Biochemist: How does the starting design, a 93-residue minibinder, sit on its target, a bacterial RidA family protein?

Target: MSEERRAEGLPFSEAVRVGDLLILSGQIGRDPATRQLVGGGIGPETRQTLENIRATLERYGSSMDRVVKCTAMLADMAEWPAMNEVYTTFFPEHKPARSAFGASGLALGARVEIECWATVG

Starting design: SDDNETVVVMNLKVYSAKGESVDEMIAPIIADAVDSAEAVVRALSKHSSRKVKRVPIHVLADIIKDGKTTTLDATVTADLDDDGNISIKIKKH

Modelled complex:
């Protein structure tokens, strides 16, 4: 069995297509222009992370309303409510399946990393 | 595609946030995999030209508590029937 999902190298992000499902690599709140984490902690990082996910989905012919599941990894689970306040603004009507777990060692010291799956095609 | 199935692998590292036992950490991971398999099979059956009816999710999770790692290796499969009902099978490895 495959031990982990592999994203093929693409110009801006990693994504793997399995049939009509698009699986994005985990994203963090990196400013697309500077490639650095946005300042301001969990709220701004969550917003930028989901904006990066939206942009990636649109580049691959999908959209936020086609997201079926997201997984959030938090450096500190105590920050879940603040993350959730921002997260829910990106899914005002439909609610994808979601999980949230604690994690250490997120890239660039990020407070949150989010992986989303969406339909495509 | 050569079938009505789409297989997904979940790789997780989960850390204890409080004094949970390993079994208490496993239960929500399995529940999440069930919810995910249901969401995916429903979405793919509606948006896929292949009419996907089965989604096995392979869950590979390292559960870290007190410096020790327990590995969960399980498959959660959602099967969608012609009436729109979903059945779930869980197989631990």

Structural biologist: All the structures and binding changes here are computed, not measured. The binder leans on the target's sheet with its first strand and its helix. Binder V8, M10 and V40, with I57 from the second strand, gather around target W117, while binder L12, V14 and I29 cover target F101. From the helix, D32 forms a salt bridge and S36 a hydrogen bond with target K69.

Biochemist: Round 1 edits the binder with V8W+Y15S+S36Q. What happens?

Structural biologist: V8 rests on target W117, Y15 touches target A103 and hydrogen-bonds to S104, and S36 bonds to target K69. The variant ranks worse. It has no reliably modelled pose, and the three edits' effects cannot be separated.

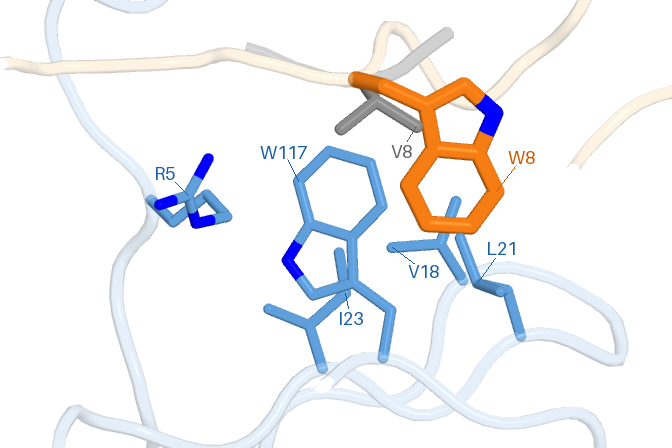
Binder edit V8W near target V18, L21, I23 and W117, with the old side chain gray, the new one orange and target residues blue. The close-ups each come from a single predicted structure, whose polar contacts are dashed; the text follows the consensus of the predictions, so the two can differ.

Biochemist: What about N11V in round 2?

Structural biologist: N11, on the first strand, has no lasting contact with the target. Computed binding goes down. The variant's placement is uncertain, and contacts offer no explanation.

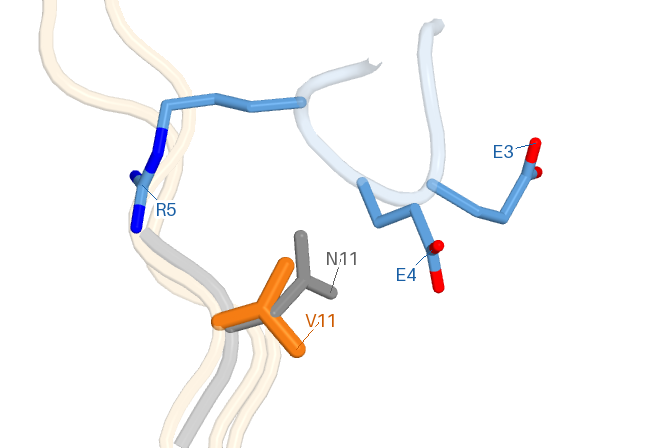
Binder edit N11V with target E3, E4 and R5.

Biochemist: Round 3 tries V9P on the same strand.

Structural biologist: V9 also lacks a regular partner. The edit is predicted to boost binding and is carried into the running best. P9 lies against target I23, and neighbouring V8 gains target L21. Proline restricts the backbone, so it may hold this stretch in a shape that suits the hydrophobic patch.

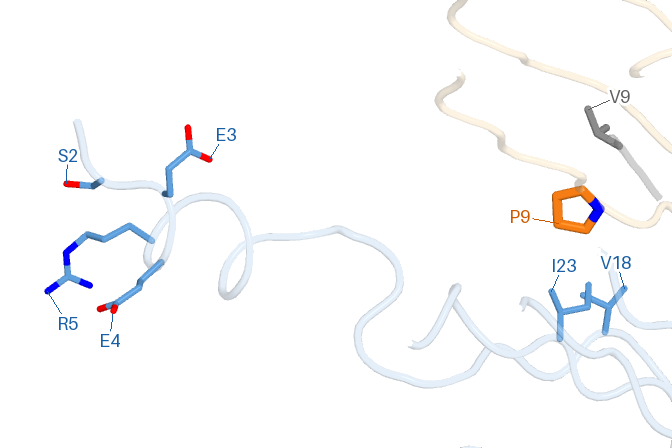
Binder edit V9P with target R5, V18 and I23.

Biochemist: How does P9I+Y15K+D35E do in round 4?

Structural biologist: P9 touches target I23, Y15 now rests on target S104, and helix residue D35 has no steady partner. This combination ranks worse. K15 makes a backbone hydrogen bond with target G102 and E35 reaches target A97, but I9 leaves target I23 and V8 loses target L21. Removing the proline may be the cost, though it isn't isolated here.

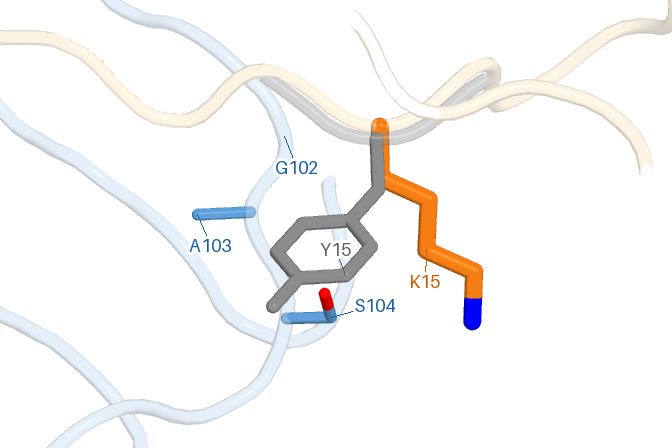
Binder edit Y15K with target G102, A103 and S104.

Biochemist: Round 5 moves to the helix with L44F.

Structural biologist: L44 sits against D20 in a target loop. Phenylalanine is predicted to diminish binding. It keeps that contact and adds target L21, so contacts alone don't explain the drop. Perhaps the rigid ring fits this edge less comfortably.

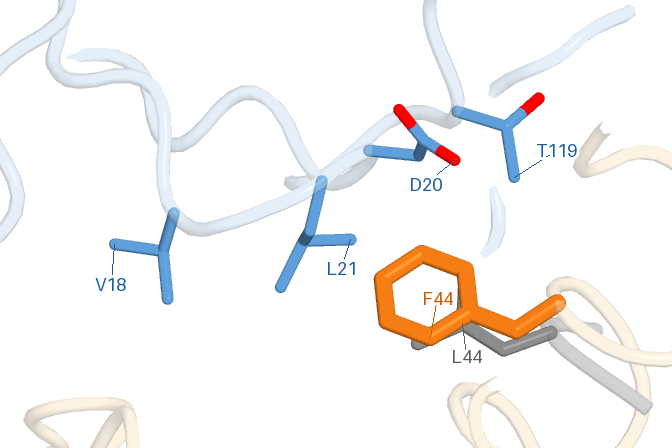
Binder edit L44F with target V18, D20, L21 and T119.

Biochemist: And L44K there, in round 6?

Structural biologist: Again the leucine beside target D20 is replaced. Computed binding goes down sharply, and no dependable pose emerges. Lysine might seem a natural partner for aspartate, but target V18 and L21 are nearby too. Both edits suggest a preference for a nonpolar side chain of moderate size.

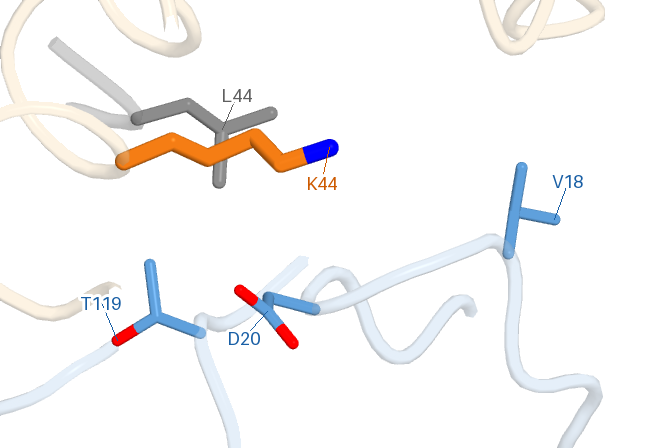
Binder edit L44K with target V18, D20 and T119.

Biochemist: What does V8D do in round 7?

Structural biologist: V8 nestles among target L21, I23 and W117. The variant ranks far worse. It cannot be placed with confidence, but burying a charge among those hydrophobic side chains would probably be costly, since aspartate must shed water without gaining a counter-charge.

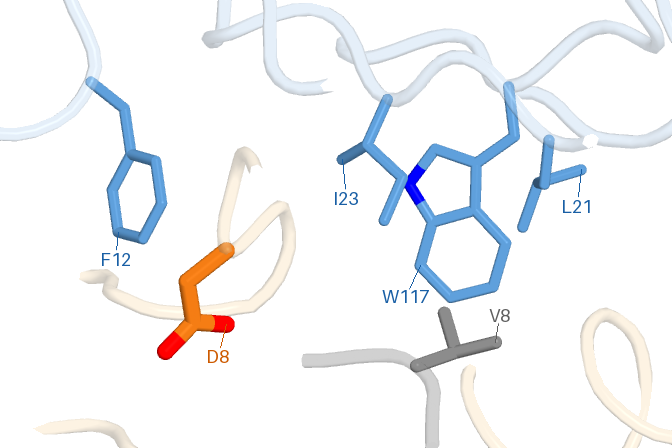
Binder edit V8D with target F12, L21, I23 and W117.

Biochemist: Round 8 is Y15L.

Structural biologist: Y15, at the end of the first strand, leans on target S104. Computed binding goes up, and L15 joins P9 in the running best. L15 contacts target G102 and A103 and makes a backbone-to-backbone hydrogen bond with G102, while binder V14 regains target F101. The smaller side chain may let the strand settle closer.

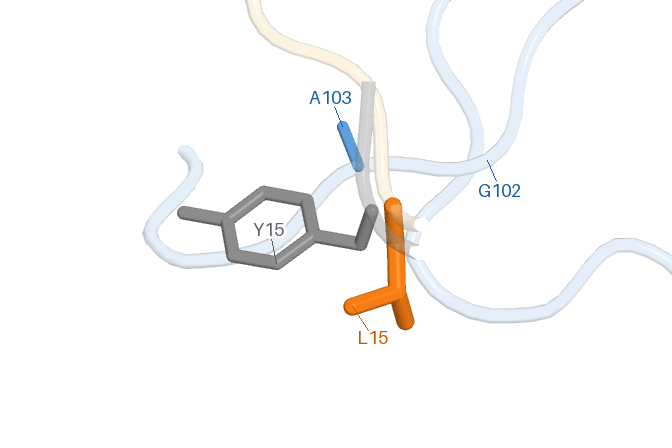
Binder edit Y15L with target G102 and A103.

Biochemist: What comes of V8I+L15S+A17P in round 9?

Structural biologist: V8 touches target L21, I23 and W117, L15 holds target G102 and A103, and loop residue A17 has no regular partner. Computed binding is about unchanged, so the running best stays. I8 keeps valine's partners, S15 bonds to target S104, and P17 covers target G102 and A103. Binder M25 and P28 replace L12 and V14 on target F101, and L44 loses target L21. Gains and losses may simply cancel.

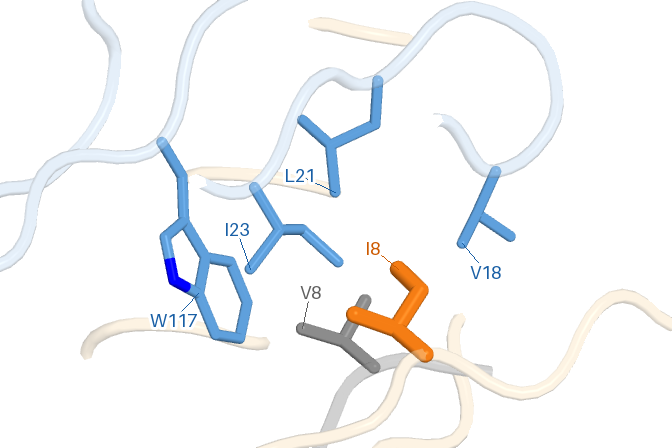
Binder edit V8I with target V18, L21, I23 and W117.

Biochemist: Round 10 takes L15S alone.

Structural biologist: L15 has its backbone bond to target G102 and lies along G102 and A103. Serine ranks about the same, and leucine is retained. S15 preserves the backbone bond and trades the packing for a hydrogen bond to the backbone of target S104. Main-chain pairing may matter more here than a hydrophobic side chain.

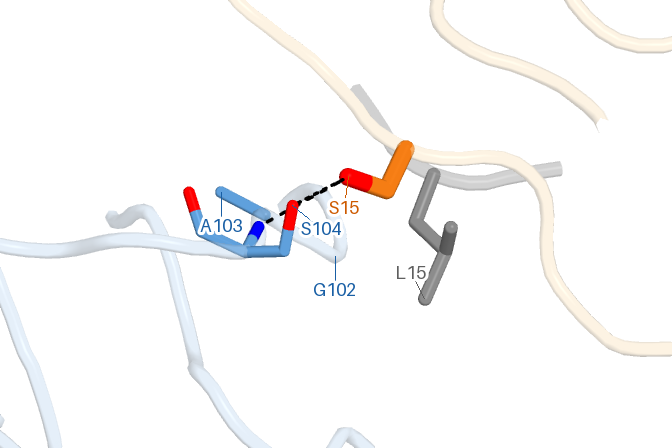
Binder edit L15S with target G102, A103 and S104.

Biochemist: How about S36T in round 11?

Structural biologist: S36 hydrogen-bonds to target K69 and touches W117. The edit is predicted to diminish binding greatly. T36 keeps both partners and D32 gains target T71, but binder L12 and I29 leave target F101, and L15 loses its bond to target G102. In this design, the extra methyl group may shift the binder enough to loosen distant contacts.

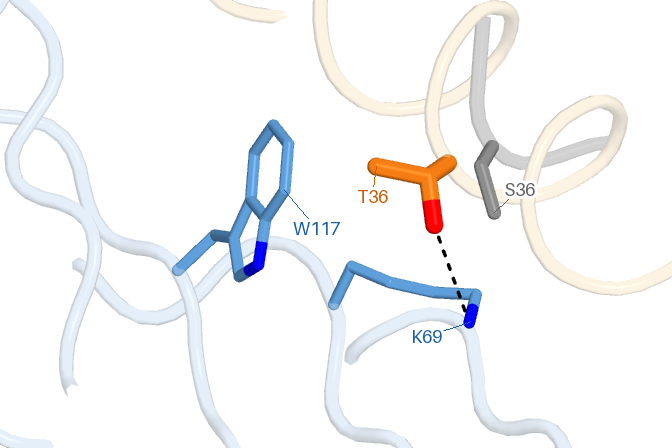
Binder edit S36T with target K69 and W117.

Biochemist: Round 12 combines S36E+A43H+H47Q.

Structural biologist: S36 meets target K69 and W117, A43 sits on target V68, and loop residue H47 only grazes target R66, T119, V120 and G121. The trio ranks far worse, with no trustworthy pose. Enlarging two small residues on the helix's contact face could crowd the interface, but no single edit can be blamed.

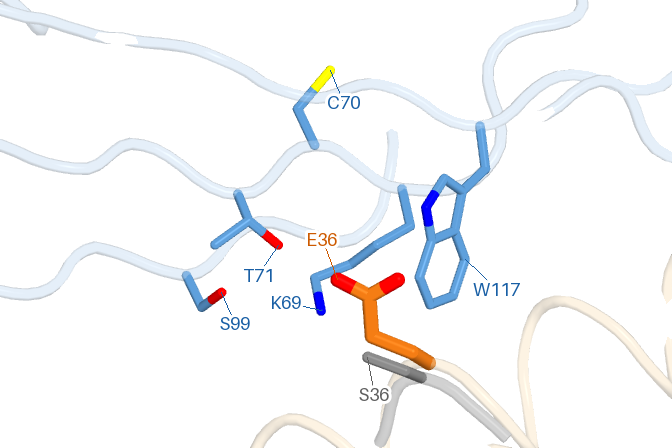
Binder edit S36E with target K69, T71, S99 and W117.

Biochemist: And N11Q in round 13?

Structural biologist: N11 still has no consistent target partner. Computed binding goes down steeply, and the pose is unresolved. Both replacements tried here fare badly, which might reflect a role in the binder's own shape; the contacts don't say.

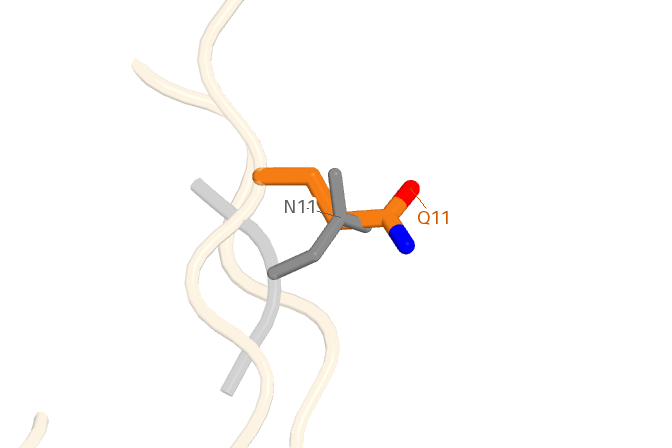
Binder edit N11Q, with no target residue near enough to draw.

Biochemist: Round 14 brings P28A+D35E+E38K.

Structural biologist: All three lie in the helix without steadily touching the target. The variant ranks better and becomes the running best. The new residues make no firm contacts either, though binder M25 gains target F101, D32 stops packing against target S99, and L44 loses target L21. Alanine and glutamate favor helices more than proline and aspartate do, so a steadier helix is plausible, with the credit undivided.

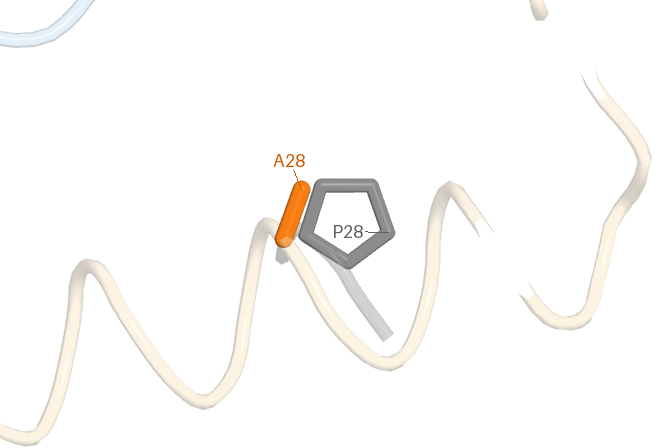
Binder edit P28A, with no target residue close enough to show.

Biochemist: What about V8L in round 15?

Structural biologist: V8 currently contacts target L21 and W117. Leucine is predicted to diminish binding by a wide margin. L8 touches target V18 and L21 but gives up W117. Isoleucine kept W117 in round 9, which suggests that this site prefers a side chain branched next to the backbone as well as hydrophobic.

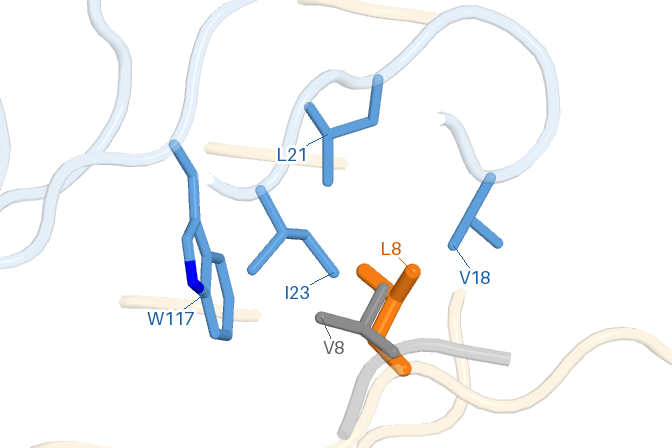
Binder edit V8L with target V18, L21, I23 and W117.

Biochemist: Round 16 tries P9V.

Structural biologist: P9 rests on target I23. With the original valine back, computed binding goes far down. V9 makes no lasting contact, although V8 picks up target I23. This agrees with rounds 3 and 4, and points to proline's ring or backbone geometry as the useful feature.

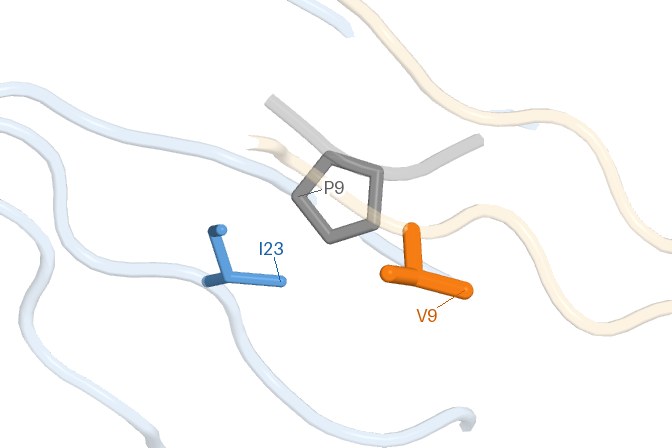
Binder edit P9V with target I23.

Biochemist: How does L12R+S16P+S36T fare in round 17?

Structural biologist: L12 touches target F101, loop residue S16 has no regular partner, and S36 meets target K69 and W117. Together the edits are predicted to boost binding, and all enter the running best. R12 forms a salt bridge with target E115, P16 and L15 make backbone hydrogen bonds with target S104, and T36 keeps serine's partners. Binder A17 and M25 gain target G102 and A103 respectively, while P9 leaves target I23 and V14 leaves target M73 and F101. S36T alone was very costly earlier, so its effect seems to depend on its surroundings; the strand's new anchors may accommodate it.

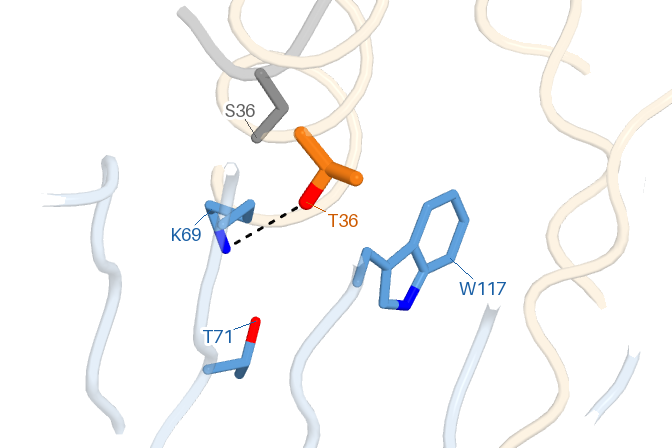
Binder edit S36T with target K69, T71 and W117.

Biochemist: Round 18 is R12P.

Structural biologist: R12 pairs with target E115. Proline ranks far worse. It has no stable target contact, and binder V8, A17 and M25 lose target L21, G102 and A103 respectively. Beyond removing the charge, proline may distort the strand, since it lacks a backbone NH.

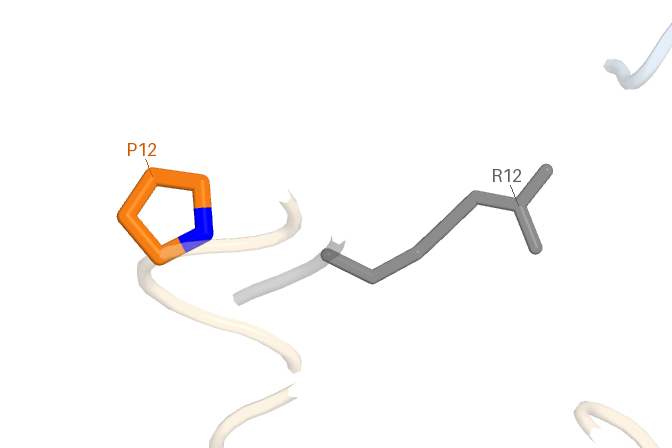
Binder edit R12P, with no target residue within drawing range.

Biochemist: And R12L in round 19?

Structural biologist: This replaces the same partner of target E115 with the original leucine. Computed binding goes down heavily. L12 merely brushes target T71 and F101. Binder P9 and V14 recover target I23 and F101, and L15 bonds to target G102 again, but the backbone bonds to target S104 disappear. This isolates arginine's value in this design, probably through the salt bridge and the strand position it supports.

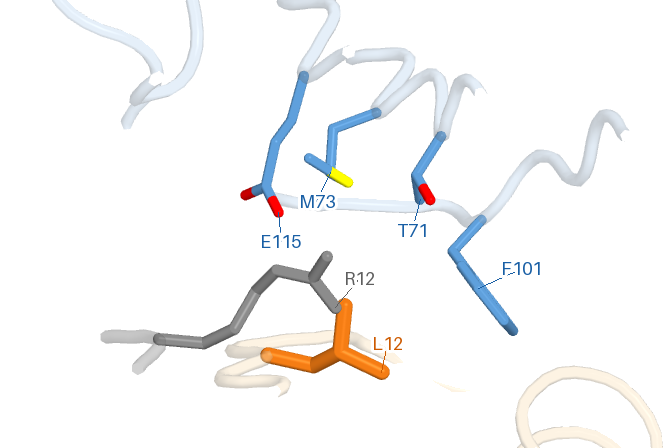
Binder edit R12L with target T71, M73, F101 and E115.

Biochemist: Which design is best overall?

Structural biologist: The one from round 17, carrying V9P+L12R+Y15L+S16P+P28A+D35E+S36T+E38K. It ranks far better than the start, and its interface is predicted with confidence.

Final design: SDDNETVVPMNRKVLPAKGESVDEMIAAIIADAVETAKAVVRALSKHSSRKVKRVPIHVLADIIKDGKTTTLDATVTADLDDDGNISIKIKKH

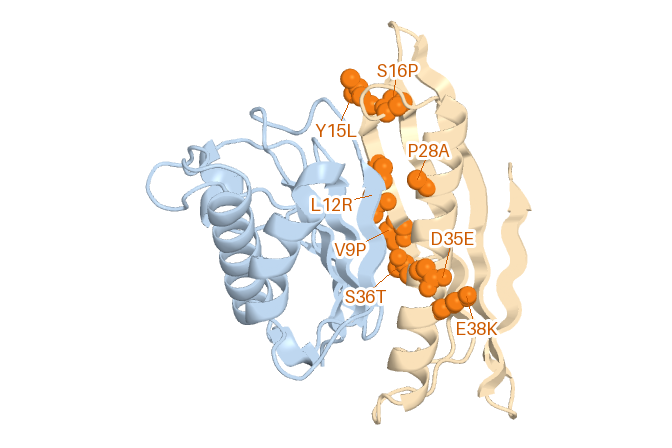
The whole final complex, with the target pale blue, the binder pale orange and side chains that differ from the start as orange spheres.

Biochemist: So what does this target want from a binder?

Structural biologist: The predictions favor a hydrophobic cluster around target W117 and L21, supplied by binder V8, M10, V40 and I57, with M25 and A28 covering target F101. Position 8 suits valine, or perhaps isoleucine. Polar anchors complete the interface: arginine at binder 12 for target E115, and aspartate at 32 with a small hydroxyl side chain at 36 for target K69, though threonine there is favored only alongside other edits. M10, D32, V40 and I57 were never varied, so their case rests on contacts alone.

The predictions also favor backbone hydrogen bonds to the target's G102 to S104 stretch, with leucine or serine at binder 15. Keep proline at 9 and asparagine at 11, even though neither steadily touches the target in the final model, and leucine at 44. Avoid aspartate or leucine at 8, proline or a return to leucine at 12, and lysine or phenylalanine at 44. Larger residues at 36 and 43 also look unfavorable, although that evidence comes only from combined edits.